Side-chain substitutions in a minibinder against a DUF1902 domain-containing protein

A surface rich in alanine and glycine gives a binder few side chains to grip, so recognition has to draw on exposed backbone and on whatever larger groups lie nearby. The site on this DUF1902 domain-containing protein from Oxalobacteraceae posed that problem, with small residues at the end of a helix bordered by both hydrophobic and polar side chains.

The target sequence was: MNVSDIELRAWTQIALTSHITPRVRSISIDTDMPSNNMLFRVYSDGALHESALEALNCAVTEIQAGLGCNVKEEYIDLPEPEPMSYLRLVVYARCEDAWVNRDA

The starting minibinder, of 79 residues, was: MSEKEKKIEIKIDAFIKLAKRYGDKFSIILLDILENGGDKMPELLKKLIKKIRSSTEYVKPGFLKAIESLYEALEEEKN

This is the structural model for those sequences.
Amino acid sequence: MNVSDIELRAWTQIALTSHITPRVRSISIDTDMPSNNMLFRVYSDGALHESALEALNCAVTEIQAGLGCNVKEEYIDLPEPEPMSYLRLVVYARCEDAWVNRDA
Amino acid sequence: MSEKEKKIEIKIDAFIKLAKRYGDKFSIILLDILENGGDKMPELLKKLIKKIRSSTEYVKPGFLKAIESLYEALEEEKN
């Protein structure tokens, strides 16, 4: 895969449009250029419903259609506030500290 | 099979999955193009891209971008 990080961000972030549901905490990616493979890591605040998993799979399939690469999906149930271990490129992160009700 | 041809195959396989899953009018047209377009596939994809861009309906931007990428890849192979 001979794609710059800027292009990888553009492809993945555009494909995620309309496919992220509220419990998704973050999405990060890494590529292995020789093998034409992408790893797509999702952290969630609790287990994702099947419909939410299907939405993310639609985004992954759009990435596959766009880049012509294979994508391996990782879904990790890691509730807030546990710290996440990102892959090389973070392409989505929900705002956790600003929408938390600090007055409650 | 060349690396470019392998990438086009991955793209087409993914598009078939998307078109069947989404099932809207543009996806139905795309599926017909992929299955029946043959040598006219690039011309038909170009027409589909124009139709999507002129539509007032929301179309998933990743889907449109991916269709454009397939058109470009097929045009490159032709030349």

All structures, and all gains, losses and neutral effects, were computational estimates rather than measurements. Each design was made from, and compared with, the best one so far, called the working design.

The first design was F15->A + Y58->T. In the binder, F15 of helix 1 had rested on target A65, while the loop residue Y58 had grazed target T17 and S18. The predicted effect on binding was essentially null, and the starting sequence was retained. A15 only brushed target A65, and T58 made no lasting contact, suggesting that neither aromatic ring was essential.

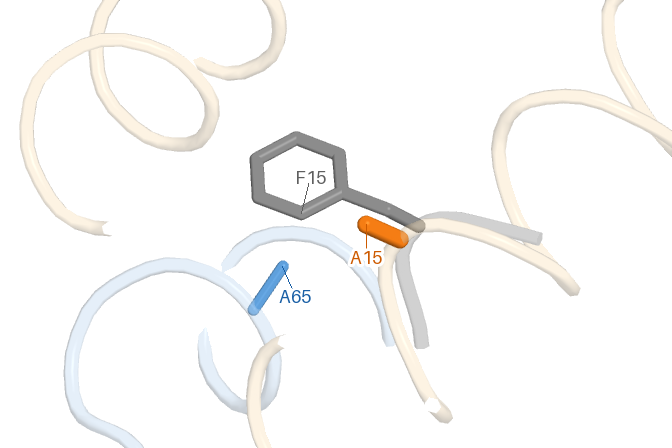
Binder F15->A is shown beside target A65, with the old side chain in gray, the new one in orange and target residues in blue. Dashes in these pictures mark polar contacts in a single prediction; only those that persist from model to model count as bonds in the text.

The next design combined K11->W + A66->R. Binder K11, in helix 1, had lain against target A65 and G68 and hydrogen-bonded to the backbone of target G66; binder A66, in helix 4, had touched target A65. With these mutations, the target was predicted to find the binder a far looser partner, and both were dropped. No reliable bound arrangement emerged. Bulky groups near target A65 may have held the helices away, although neither mutation could be blamed individually.

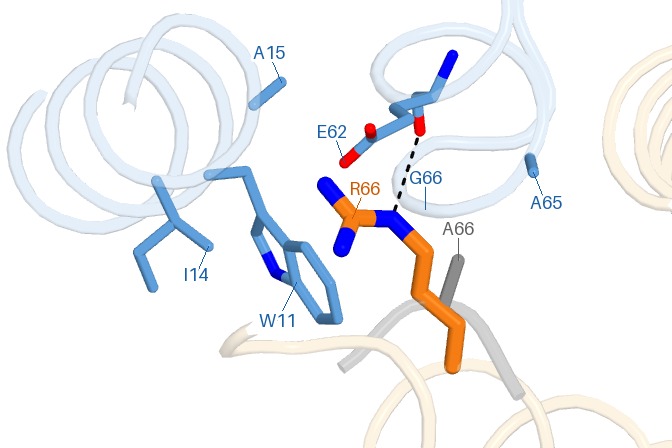
Binder A66->R is shown with target W11, I14, E62, A65 and G66.

In A14->H + P61->S, the binder gave up an alanine that had sat against target Q64 and A65 and a proline that had met target I14 and T17. The variant gave a large predicted affinity loss and was set aside. The complex could not be modelled with confidence. Histidine may have been too large for the space, serine may have lost the nonpolar fit of the proline ring, or both.

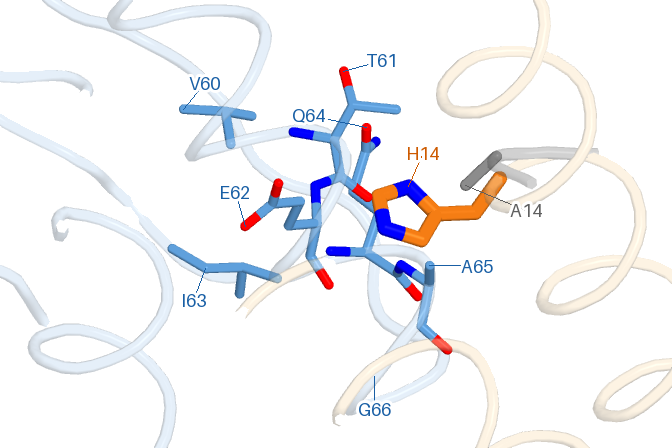
Binder A14->H, laid onto the earlier design's pose, is shown with target V60 through G66.

The design F15->Y + A66->L enlarged two binder residues that had both contacted target A65. Relative to the working design, computed binding deteriorated sharply, and neither was kept. Y15 still met target A65, L66 reached target W11, E62 and A65, and binder K11 gained a hydrogen bond to the target A65 backbone. The added contacts did not explain the loss, though the extra bulk may have strained a close fit.

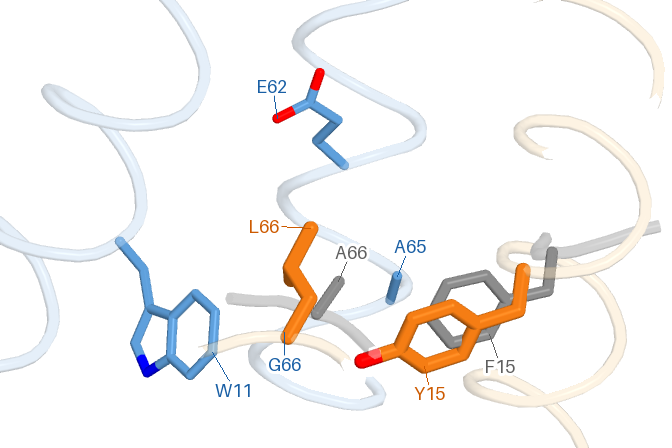
Binder F15->Y + A66->L is shown with target W11, E62, A65 and G66.

The single mutation A66->G removed the binder methyl group that had rested on target A65. It greatly weakened predicted affinity, leaving the working design as it was. The glycine made only glancing contact with target W11. In this setting, lost packing or the low helix propensity of glycine could have been responsible.

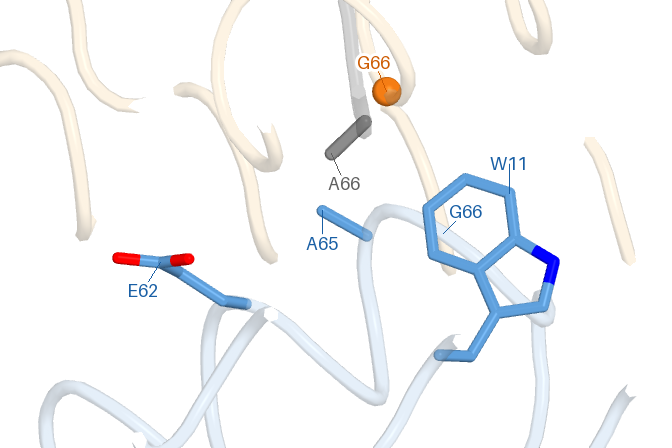
Binder A66->G is shown with target W11, E62, A65 and G66.

K65->Q replaced a lysine in binder helix 4 that had lain across target W11 and I14. Set against the working design, this variant was a weaker predicted binder and was discarded. Q65 kept the contact with target W11 but lost I14. Lysine has a long hydrocarbon stem beneath its charge, which probably covered this hydrophobic pair better than the shorter amide did.

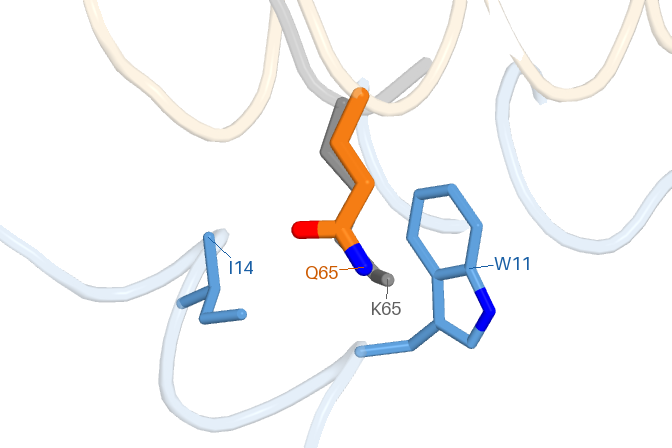
Binder K65->Q is shown with target W11 and I14.

R21->K + Y22->R altered neighbours in binder helix 1. Both had touched target C58, with R21 hydrogen-bonding to target N57 and Y22 to target H19 and E62. The computed effect on binding was about neutral, and the pair was not adopted. K21 preserved the arginine's contacts and added a salt bridge to target E54, whereas R22 found no stable partner. The new ion pair may have offset the lost tyrosine interactions.

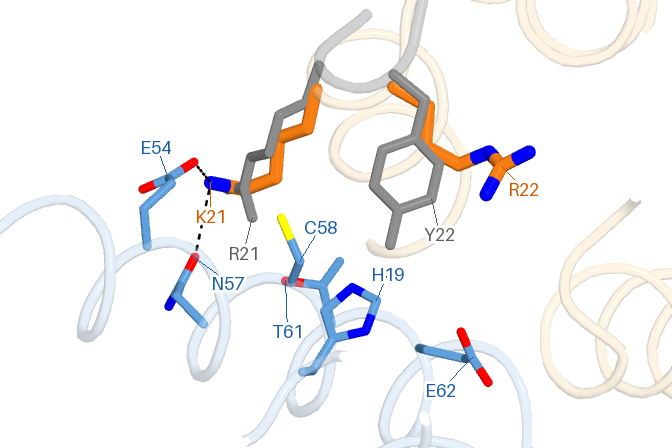
Binder R21->K + Y22->R is shown with target H19, E54, N57, C58 and E62.

L64->F changed a residue of binder helix 4 that had made no persistent contact with the target. The mutation was predicted to make the binder a tighter partner, and it entered the working design. F64 made no such contact either, so the interface offered no direct explanation. The ring may have improved packing within the binder.

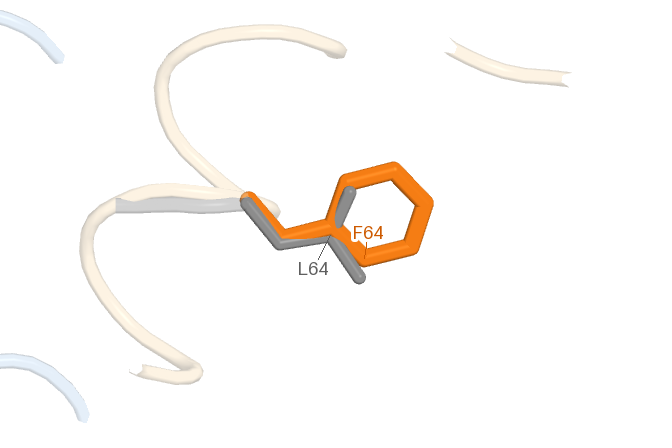
Binder L64->F is shown with no target residue near enough to be drawn.

In K51->E + S69->A, binder K51 of helix 3 had had no regular partner on the target, while S69 of helix 4 had touched target W11. The result was a predicted affinity gain, and both mutations were carried forward. E51 stayed out of contact, and A69 still met target W11. The contacts left the gain unexplained; the helical preference of alanine or the altered charge could have contributed.

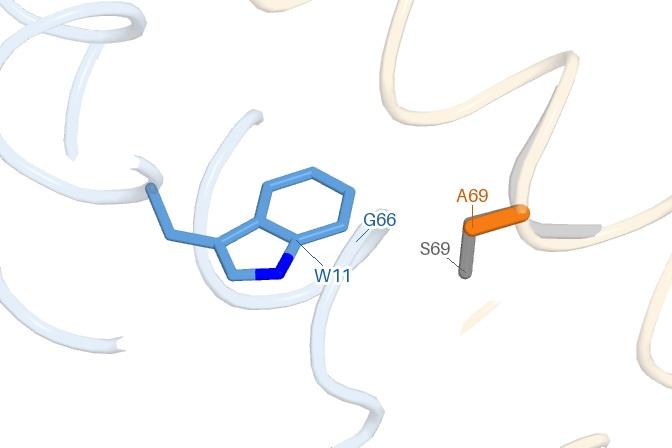
Binder S69->A is shown with target W11 and G66.

T56->D + K65->M changed a binder loop residue with no lasting target contact and the lysine lying on target W11 and I14. Modelled binding deteriorated relative to the working design, which was retained. M65 touched both target residues, and D56 remained unengaged. Binder K60, however, traded its hydrogen bond to target S18 for bonds to the backbone of target I14 and A15, and binder Y22 lost target C58 and E62. Hydrophobic coverage at position 65 thus seemed no guarantee of a good fit, although the loop mutation could equally have caused the rearrangement.

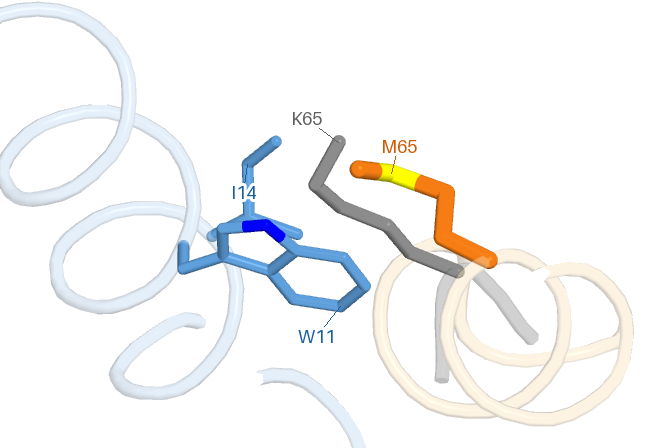
Binder K65->M is shown with target W11 and I14.

F15->L + A66->G reduced the size of two binder side chains that had rested on target A65. The pair improved predicted affinity and joined the working design. L15 kept its contact, and binder G66 lightly touched target W11, A65 and G66. Binder K11 gained a hydrogen bond to the target A65 backbone and binder A69 settled on target G66, while hydrogen bonds from binder K60 to target H19 and from the binder F63 backbone to target E62 were lost. Because A66->G alone had been strongly unfavorable, its effect appeared to depend on context. Shrinking both residues may have allowed a closer approach, but the three mutations adopted in between could also have mattered.

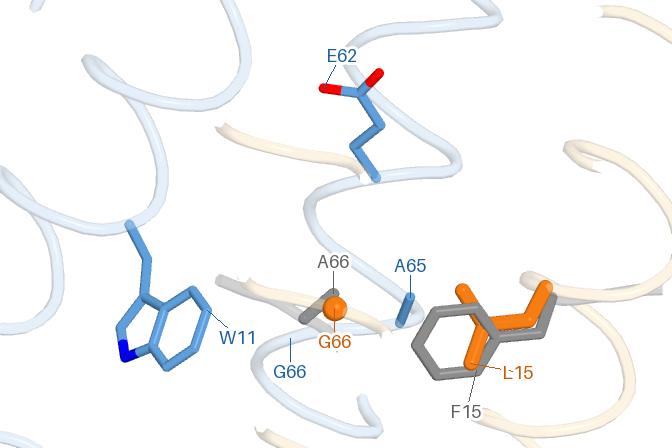
Binder F15->L + A66->G is shown with target W11, E62, A65 and G66.

Y58->R + F63->R replaced two binder aromatics, of which Y58 had skimmed target T17 and S18 and F63 had skimmed target E62. The predicted effect on binding was strongly unfavorable, and the design was rejected. R63 lay against target E62 without a salt bridge, and R58 made no sustained contact. Binder R21 gained target C58, but binder Y22 lost its bond to target E62, K11 its bond to target A65, and P61 its contact with target I14. The arginines may have disturbed the seating of both helices.

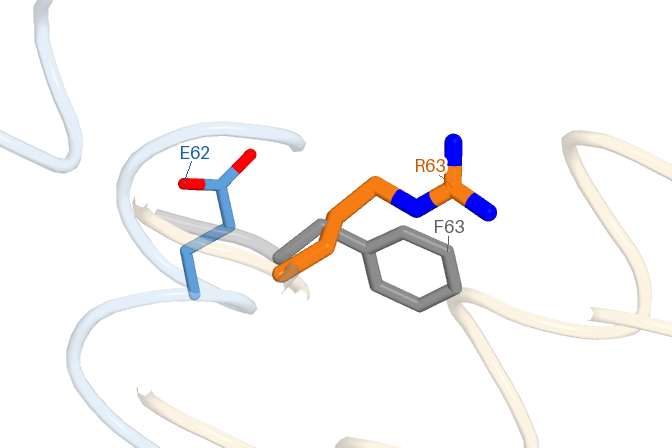
Binder F63->R is shown with target E62.

In K7->E + A69->S, binder K7 had hydrogen-bonded to target N36 and touched target G68, and binder A69 had rested on target G66. The target was expected to find this variant a largely unchanged partner, and it was not taken up. E7 kept target G68 and, along with binder E3, bonded to the backbone of target M1. S69 touched target W11 and bonded to the target G66 backbone, while binder K11 lost its bond to target A65. These exchanges may have roughly cancelled.

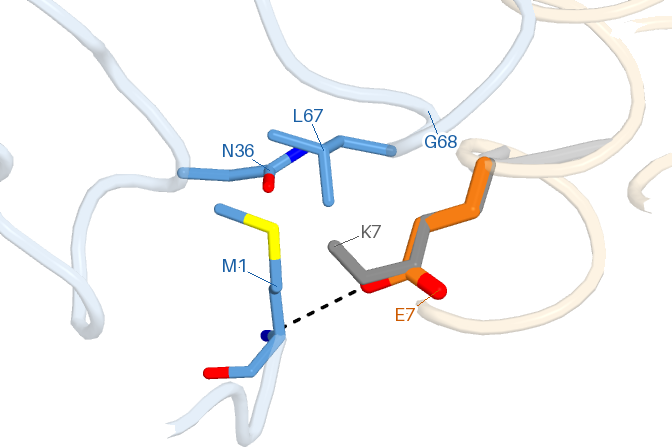
Binder K7->E is shown with target M1, N36, L67 and G68.

A14->R placed a long, charged side chain where the binder alanine had met target Q64 and A65. Set against the working design, the variant was a far weaker predicted binder and was not kept. As with the design containing histidine here, no dependable binding geometry was obtained. This time the mutation stood alone, supporting the inference that position 14 had little room against the target helix.

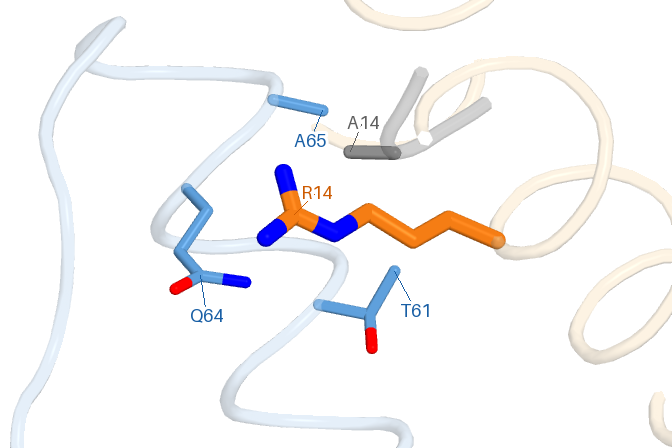
Binder A14->R is shown with target T61, Q64 and A65.

K11->M + K60->Y replaced two binder lysines. K11 had bonded to the backbone of target A65 and G66 while lying on A65 and G68, and K60 had bonded to target S18 while lying on H19. The prediction was approximate parity in affinity, so the lysines stayed. M11 retained the packing without the hydrogen bonds, and Y60 covered target S18 and H19. Binder Y58 gained a bond to target S18 and binder F63 leaned on target E62, which may have compensated.

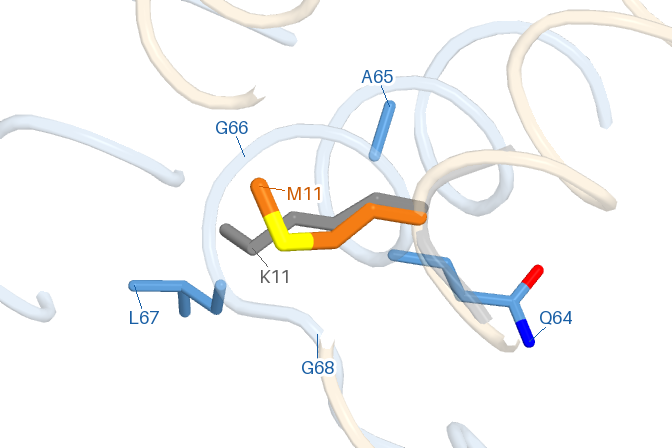
Binder K11->M is shown with target Q64 through G68.

K11->A + A69->R shortened the binder lysine that had spanned target A65, G66 and G68 and lengthened the alanine that had touched target G66. Computed binding deteriorated, and the working design stood. A11 reached only target A65, R69 lay on target W11 and G66, and binder K65 lost target I14. Reduced reach at position 11, crowding from position 69, or both could have accounted for the decline.

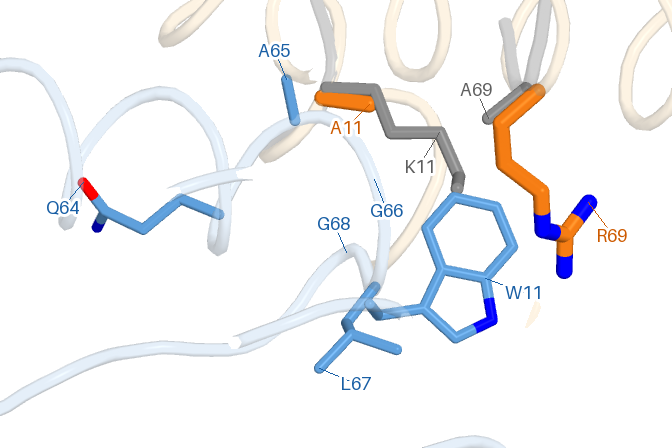
Binder K11->A + A69->R is shown with target W11, A65, G66 and G68.

P61->Q exchanged the proline at the start of binder helix 4, which had sat against target I14 and T17. The mutation greatly weakened predicted affinity and was dropped. Q61 held no stable contact, binder K11 lost its bond to the target A65 backbone, and binder R21 lost its bonds to target N57 and T61. Proline probably supplied both a compact nonpolar surface and a rigid helix entry, consistent with the earlier serine-containing design.

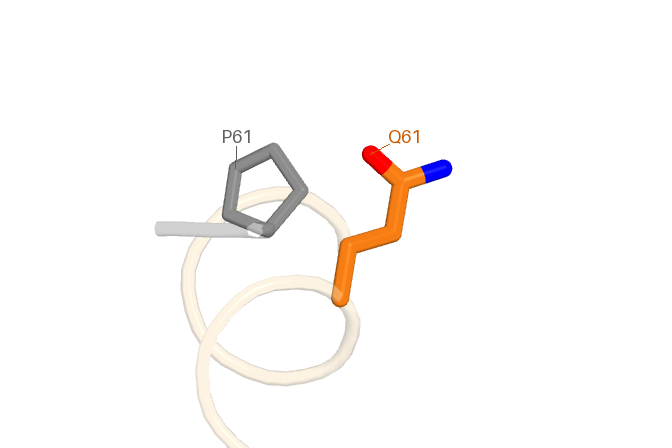
Binder P61->Q is shown with the old binder laid onto the new pose and no target residue near enough to be drawn.

The best design overall carried F15->L + K51->E + L64->F + A66->G + S69->A. It was predicted to bind far better than the starting design, and its interface was modelled with confidence.

Its sequence was: MSEKEKKIEIKIDALIKLAKRYGDKFSIILLDILENGGDKMPELLKKLIKEIRSSTEYVKPGFFKGIEALYEALEEEKN

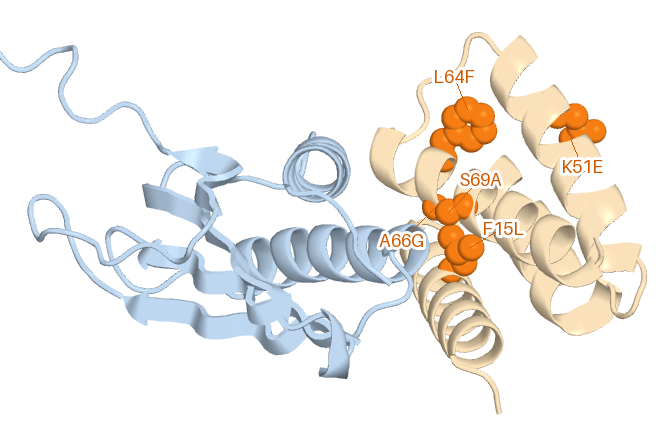
The whole final complex is shown with the target in pale blue, the binder in pale orange and the side chains that differ from the start as orange spheres.

Taken together, the predictions favored a binder that laid helices 1 and 4 closely around target A65 and G66. That fit went with alanine at binder position 14 and a small residue, alanine or serine, at 69. Leucine at 15 with glycine at 66 was favored as a pair, in a binder already carrying E51, F64 and A69; the first two of these lay outside the interface. Position 11 appeared to need a long side chain, lysine or possibly methionine, reaching target G68. Binder I10 and L18 supplied further nonpolar contacts but were never varied.

Around this centre, the predictions favored binder P61 against target I14 and T17, and binder K65 across target W11 and I14. Binder K7, R21, Y22 and K60 provided hydrogen bonds that seemed more exchangeable, at least in the combinations tried. The computed results argued against bulk at positions 14 and 66, replacement of P61 or K65, paired arginines at 58 and 63, and glycine at 66 on its own in the starting sequence. Additional contacts alone did not reliably signal stronger predicted binding.